# Tuning an antibody Fv against a glyoxalase superfamily protein

The target is a Glyoxalase/Bleomycin resistance protein/Dioxygenase superfamily protein from Alphaproteobacteria: MAPAAGYPTLRVARPANDLAALHRFYCDGAGFSELTSFDHNGYQGLILGIPEAKWHLELLREEGVRAPRCNSDEHLLVLYMPEDQLWQTAIDRMQHHGYKPVRSHNPYWDDVGMTFEDPEGYRIVFQRRAWTL

The starting heavy and light chains, each numbered sequentially, are: VH: EVQLQQSGPELVKPGASVKMSCKASGYFFALSIMHWVKQKPGQGLEWIGYIDVLNDEIKYNEKFKGKATLTSDKSSSTAYMELSSLTSEDSAVYYCARLLYTSYWGQGTLVTVSA VL: DIVMTQSPATLSVTPGDRVSLSCRASQSVDDQLHWYRQKSHESPRLLIKYATQLDSGIPSRFSGSGSGSDFTLSINSVEPEDVGVYYCQNSNTNPLTFGSGTKLEIK

Folding the sequences together gives this model.
Amino acid sequence: MAPAAGYPTLRVARPANDLAALHRFYCDGAGFSELTSFDHNGYQGLILGIPEAKWHLELLREEGVRAPRCNSDEHLLVLYMPEDQLWQTAIDRMQHHGYKPVRSHNPYWDDVGMTFEDPEGYRIVFQRRAWTL
Amino acid sequence: EVQLQQSGPELVKPGASVKMSCKASGYFFALSIMHWVKQKPGQGLEWIGYIDVLNDEIKYNEKFKGKATLTSDKSSSTAYMELSSLTSEDSAVYYCARLLYTSYWGQGTLVTVSA
Amino acid sequence: DIVMTQSPATLSVTPGDRVSLSCRASQSVDDQLHWYRQKSHESPRLLIKYATQLDSGIPSRFSGSGSGSDFTLSINSVEPEDVGVYYCQNSNTNPLTFGSGTKLEIK
Repeated sequence: MAPAAGYPTLRVARPANDLAALHRFYCDGAGFSELTSFDHNGYQGLILGIPEAKWHLELLREEGVRAPRCNSDEHLLVLYMPEDQLWQTAIDRMQHHGYKPVRSHNPYWDDVGMTFEDPEGYRIVFQRRAWTL
Repeated sequence: EVQLQQSGPELVKPGASVKMSCKASGYFFALSIMHWVKQKPGQGLEWIGYIDVLNDEIKYNEKFKGKATLTSDKSSSTAYMELSSLTSEDSAVYYCARLLYTSYWGQGTLVTVSA
Repeated sequence: DIVMTQSPATLSVTPGDRVSLSCRASQSVDDQLHWYRQKSHESPRLLIKYATQLDSGIPSRFSGSGSGSDFTLSINSVEPEDVGVYYCQNSNTNPLTFGSGTKLEIK
């Protein structure tokens, strides 16, 4: 019997300037956990995500380097949230923390979802449905 | 279905304390924010504060600092409010609620402060 | 604190009437204004969120308008079940504040 194939872990890595503001947006707002953090050799990083998920977001601040603001409204993190109350809780949290939804570049994302823009111009979509092939 | 089930009415004496509960079901309590609202008989609504259950961050209306204490218990999906040093001005119905984008309210807990 | 001033205090109407309820904030709350109805012996029920958006399950006879500091809740054709006290609520700035209410009665 062959062993089950290992699936890769996805890291999304982004440059960052204001880790405190981004921590508030993704953790207090979007409900991500801080999985780990580091401050070493002029780099400060946050690793954010959901425990046990096969993906996480890395936000990296480099000493002496100013990260550019995101230059496209089409760079998205999309979370499919089939549990309706999980979706509603995420929206409640975002708006409680003062984040207003933005109109998505592709209107497809506005049909059953909401899009939010982080303090550095990157966007997350909470999609109110399951993803299926 | 979302439900917020509050504890029953309280008849208490001036100077005492009371702790009421709000048991949540039908949603992800551990990721949520719970608000508390006061309504004196025949009067309007007054916001007391909230507790963010995810991180235990609490915000009080200044009028209620020292009067109200908010806590939560993720394992029982229950939010609590304690009122201290009760006076007749504290006689009211107290609601727990989810507010802002969605709105769900408990049935209220009547507190009567009587000598 | 942002003071929310509602008028009129009481509104007596006949079923089928179109009514408008006013809410004025002491300073701008942008679109962070919500409308609730409270029926006798019940908890408040959200009707309109963010000034103009109907909450799920609210009849289309309800509508909201305004921004900044002046807001209106309209009922196109009042029905008997619309009796209750209507509150506006600020969520732009803590503390969250409610208006004093408008009591809607049927003649």

All structures and outcomes here are computed, and none has been confirmed by experiment.

## 1. Light p.Asn94Gly

Light Asn94, in CDR-L3, has no stable contact with the target. Is glycine likely to improve, impair or maintain binding?

It improves predicted binding, and this variant becomes the working design. Gly94 has no stable contact either, so the interface offers no explanation, though glycine's flexibility may help the loop settle.

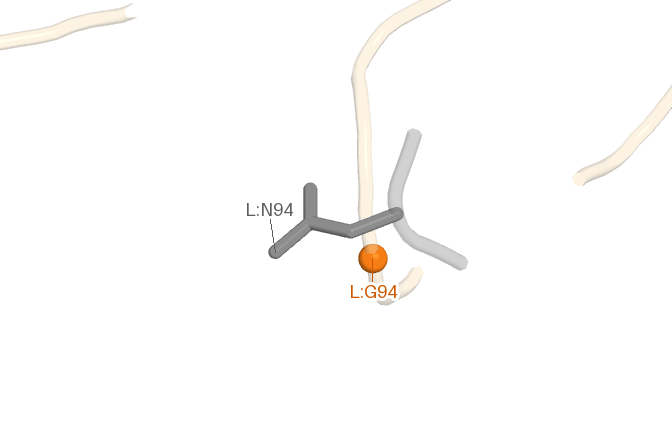
Light p.Asn94Gly, with no target residue near enough to draw; close-ups show old side chains in gray, new ones in orange and target residues in blue. Each close-up shows one of several predicted models, with close polar atoms joined by dashes; the text counts only contacts that most of the models share.

## 2. Heavy p.Leu100Tyr

Heavy Leu100, in CDR-H3, rests against target His96. Is there any binding benefit from tyrosine?

Yes, a predicted benefit, and the mutation is kept. Tyr100 lies against target Asp92, Gln95 and His96 and hydrogen-bonds to His96. Neighboring heavy Tyr101 gains hydrogen bonds to target Arg128 and, through the backbone, Gln95. A long aromatic side chain with a polar tip seems well suited to spanning this polar stretch of helix.

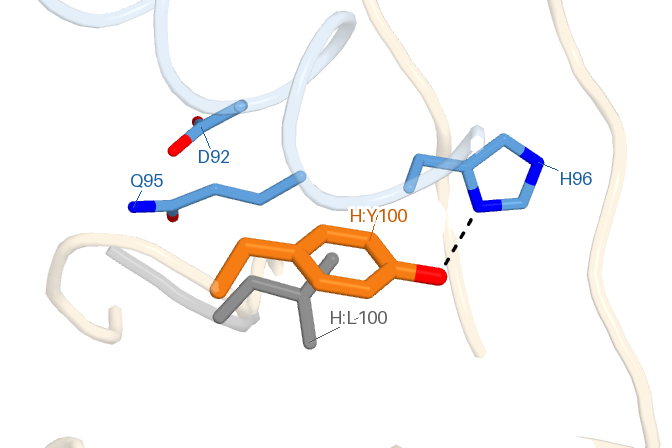
Heavy p.Leu100Tyr with target Asp92, Gln95 and His96.

## 3. Heavy p.Tyr100Ser

Heavy Tyr100 now covers target Asp92, Gln95 and His96. Could you tell me whether serine improves affinity?

No, predicted affinity drops, so tyrosine stays. Ser100 reaches only Asp92, and heavy Tyr101 loses its new hydrogen bonds. A hydroxyl apparently does little without the ring's reach and surface.

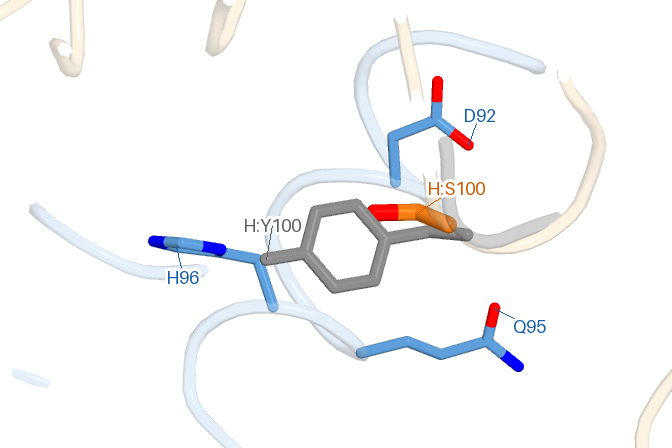
Heavy p.Tyr100Ser with target Asp92, Gln95 and His96.

## 4. Heavy p.Leu54Val

Heavy Leu54, in CDR-H2, leans on target Arg93. True or false: with valine, the antibody no longer binds as well as the working design?

True, it is predicted to bind far less well. Val54 still meets Arg93, but heavy Tyr101 loses contacts with target Gln88 and Arg128, and heavy Tyr104 loses its hydrogen bond to target Gln85. The shorter, beta-branched side chain may shift how the antibody sits.

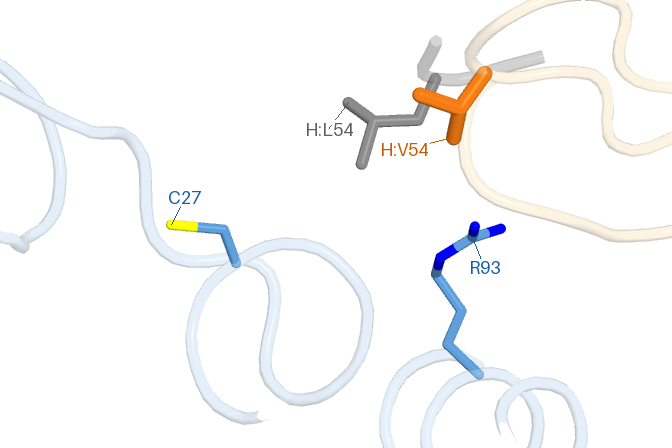
Heavy p.Leu54Val with target Cys27 and Arg93.

## 5. Heavy p.Tyr27Pro

Heavy Tyr27, in CDR-H1, sits against target Gln85. Does proline leave binding intact?

No, it impairs modelled binding. Pro27 only grazes Gln85, and heavy Arg98 loses its hydrogen bond to that residue. CDR-H3 contacts also shuffle, with both gains and losses. Proline probably offers too little surface and may constrain the loop.

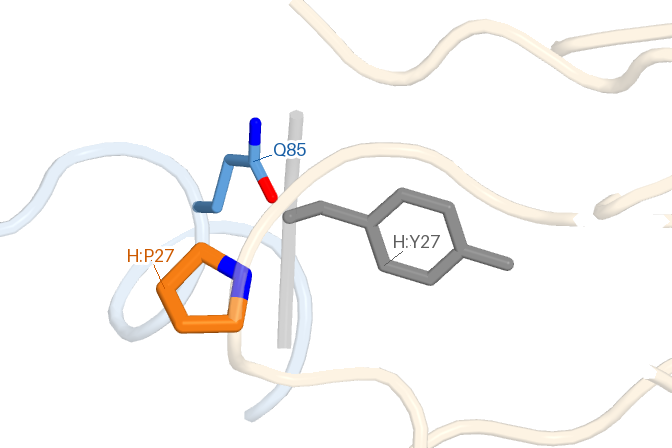
Heavy p.Tyr27Pro with target Gln85, the old binder overlaid on the new pose.

## 6. Heavy p.Tyr50Leu

Heavy Tyr50, in CDR-H2, contacts target His96. How does a leucine variant fare against the working design?

It fares far worse in the prediction. Leu50 still touches His96, and heavy Thr102 picks up target Gln88, but heavy Tyr101 and Tyr104 lose the same contacts as with heavy p.Leu54Val. A flat ring may seat the histidine better than a branched aliphatic group does.

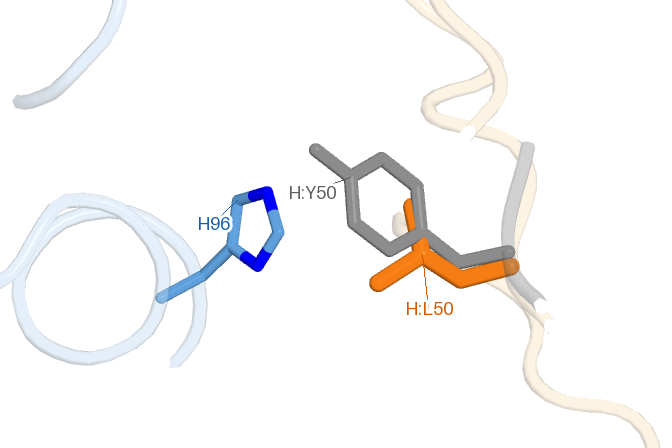
Heavy p.Tyr50Leu with target His96.

## 7. Heavy p.Asp52Ile

Heavy Asp52, in CDR-H2, forms a salt bridge with target Arg93. Would you expect isoleucine to improve, impair or maintain binding?

It likely impairs binding severely. The variant cannot be placed on the target with confidence, so its contacts are unknown. Isoleucine cannot pair with arginine's charge, which is a plausible cause.

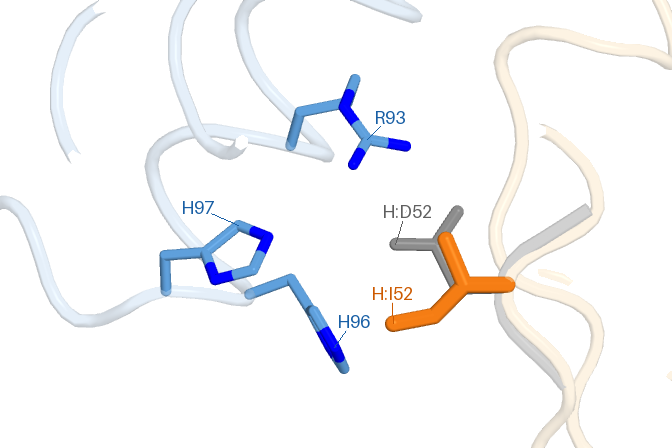
Heavy p.Asp52Ile overlaid on the earlier design's pose, with target Arg93, His96 and His97.

## 8. Heavy p.Ile33His

Heavy Ile33, in CDR-H1, nestles against target Arg93 and His96. Does histidine bring any binding benefit?

None: it is a major predicted liability. No reliable pose emerges, so any reason is tentative, but a polar ring may fit poorly where a compact hydrophobic side chain sat.

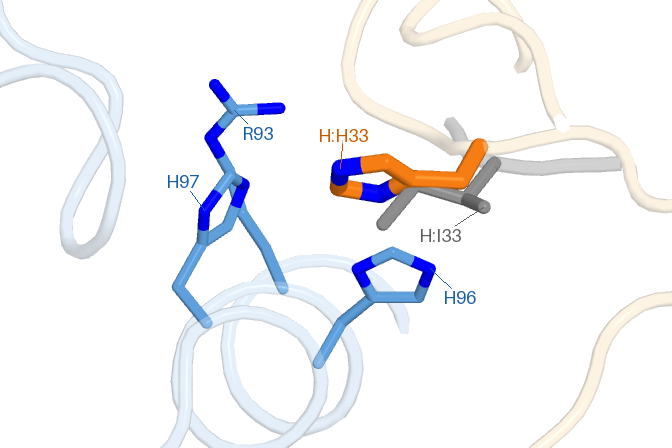
Heavy p.Ile33His with target Arg93, His96 and His97.

## 9. Light p.Pro95Ser

Light Pro95, in CDR-L3, makes no lasting contact with the target. Would serine improve affinity?

Yes, predicted affinity improves, and the mutation joins the working design. Ser95 makes no lasting contact itself, but light Gly94 now forms a backbone-to-backbone hydrogen bond with target His96. Heavy Tyr101 also settles against target Arg128, while heavy Tyr104 gives up its bond to target Gln85. Removing the rigid proline may free the loop to approach the helix.

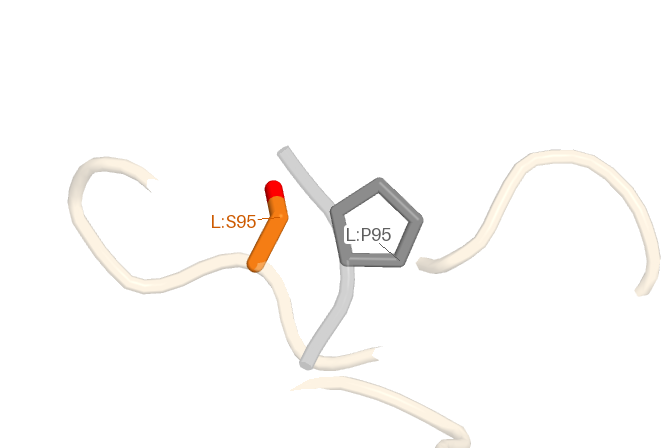
Light p.Pro95Ser, with no target residue near enough to draw.

## 10. Heavy p.Ser32Trp

Heavy Ser32, in CDR-H1, only brushes target Thr89 and Arg93. True or false: tryptophan leaves the antibody binding less well?

True, and the predicted loss is large. Trp32 makes no closer contact. Heavy Tyr27 gains a backbone hydrogen bond to target Gln85, but heavy Val2 loses touch with Gln85 and heavy Arg98 loses its bonds to Gln85 and Thr89. The bulky ring probably displaces its neighbors.

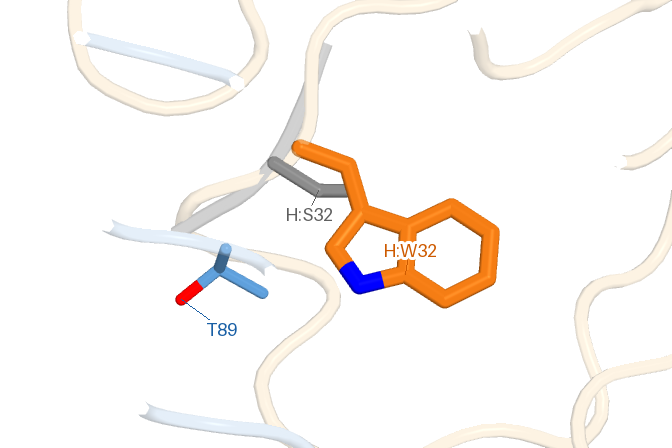
Heavy p.Ser32Trp with target Thr89.

## 11. Heavy p.Tyr100His

Heavy Tyr100 lies along target Asp92, Gln95 and His96, hydrogen-bonding to the last. Does binding stay intact with histidine?

No, modelled binding falls sharply. His100 still touches and hydrogen-bonds to target His96 but misses Asp92 and Gln95. Heavy Tyr101 leaves target Gln88 and Arg128, while heavy Thr102 gains contacts. A ring and a hydrogen bond seem insufficient without tyrosine's span.

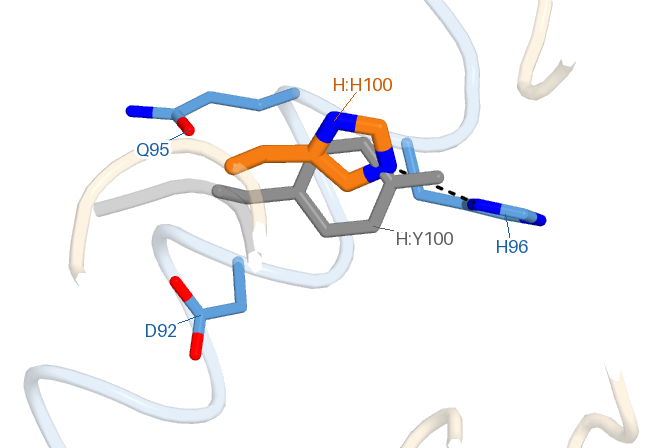
Heavy p.Tyr100His with target Asp92, Gln95 and His96.

## 12. Heavy p.Phe28Tyr

Heavy Phe28, in CDR-H1, lies across target Glu83, Gln85 and Leu86. How does the tyrosine variant compare?

It is predicted to fare about equally, so phenylalanine stays. Tyr28 keeps the packing against Gln85 and Leu86 and hydrogen-bonds to Glu83. That bond may merely replace ones made with water.

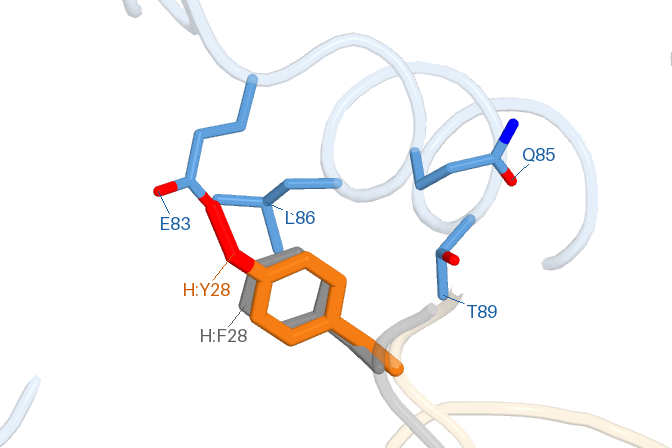
Heavy p.Phe28Tyr with target Glu83, Gln85, Leu86 and Thr89.

## 13. Heavy p.Tyr100Ile

Heavy Tyr100 bridges target Asp92, Gln95 and His96. Is isoleucine likely to improve, impair or maintain binding?

It likely impairs binding badly. Ile100 holds no stable target contact, and heavy Tyr101 loses its hydrogen bonds to target Gln95 and Arg128. Like leucine, serine and histidine, isoleucine fails to span the patch, which probably explains tyrosine's lead. The contacts do not explain why serine costs less than histidine.

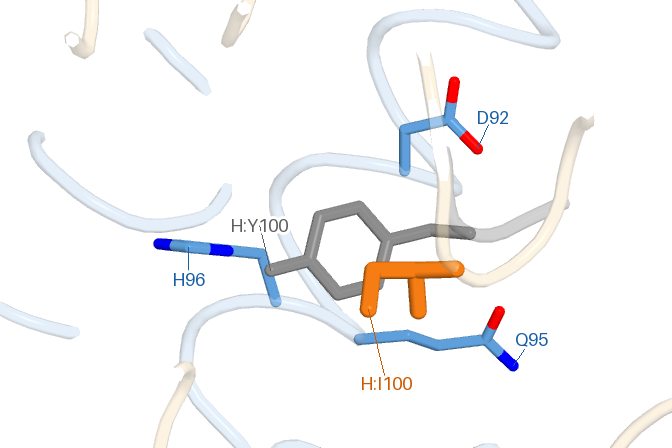
Heavy p.Tyr100Ile with target Asp92, Gln95 and His96.

## 14. Light p.Tyr50Asn

Light Tyr50, in CDR-L2, presses against target Gln95 and hydrogen-bonds to it. Any binding benefit from asparagine?

No predicted benefit and no harm, so the working design is unchanged. Asn50 hardly reaches Gln95, suggesting that this contact contributes little.

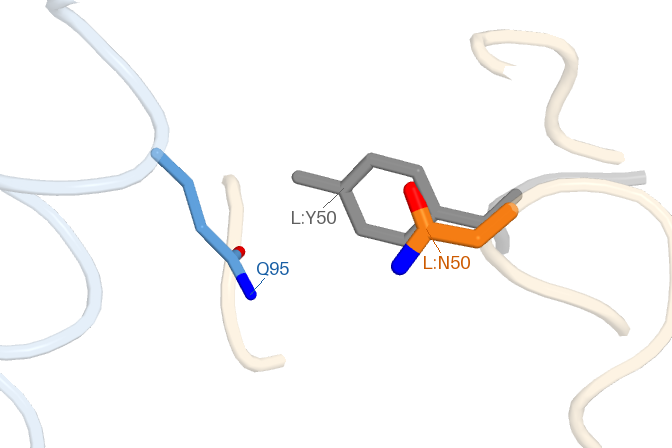
Light p.Tyr50Asn with target Gln95.

## 15. Heavy p.Gly26Ser

Heavy Gly26, in CDR-H1, just skims target Gln85. Can you say whether serine improves affinity?

No, predicted affinity drops steeply. Ser26 hydrogen-bonds to Gln85, but heavy Tyr27 and Arg98 lose their hold on it, and gains at heavy Thr102 do not compensate. The loop may need a backbone shape that glycine adopts more easily.

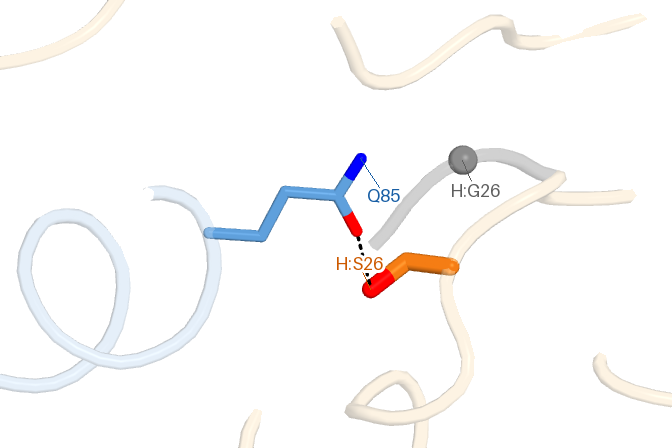
Heavy p.Gly26Ser with target Gln85.

## What this target wants

The best design carries heavy p.Leu100Tyr and light p.Asn94Gly + p.Pro95Ser. Its modelled interface is confident, and its predicted binding is far better than the starting design's.

Its sequence is: VH: EVQLQQSGPELVKPGASVKMSCKASGYFFALSIMHWVKQKPGQGLEWIGYIDVLNDEIKYNEKFKGKATLTSDKSSSTAYMELSSLTSEDSAVYYCARLYYTSYWGQGTLVTVSA VL: DIVMTQSPATLSVTPGDRVSLSCRASQSVDDQLHWYRQKSHESPRLLIKYATQLDSGIPSRFSGSGSGSDFTLSINSVEPEDVGVYYCQNSNTGSLTFGSGTKLEIK

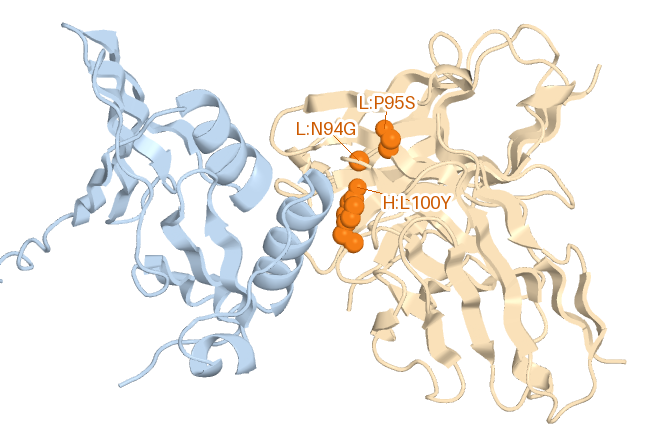
The final complex, with the target pale blue, the binder pale orange and the changed side chains as orange spheres.

The predictions favor a binder that grips the target helix from Gln85 to His97. Target Arg93 is best met by the negative charge of heavy Asp52, flanked by hydrophobic heavy Ile33 and Leu54. Around target His96, they favor tyrosines at heavy 50 and 100 and a flexible Gly-Ser pair at light 94 and 95.

Heavy Arg98 pairs with target Asp92 and hydrogen-bonds to Gln85 and Thr89, while heavy Tyr101 reaches from the helix to target Met114 and Arg128. Neither was mutated, but many weaker variants disturb their contacts.

Near target Gln85, the predictions favor glycine at heavy 26, aromatic rings at heavy 27 and 28, and a small residue at heavy 32. Heavy 28 accepts phenylalanine or tyrosine, and light 50 tolerates asparagine.

The changes to avoid are removing the charge opposite Arg93, shrinking the side chains at heavy 50, 54 or 100, and putting bulk, proline or a polar ring where CDR-H1 already fits. A new hydrogen bond alone is no assurance of better predicted binding, especially when it displaces existing contacts.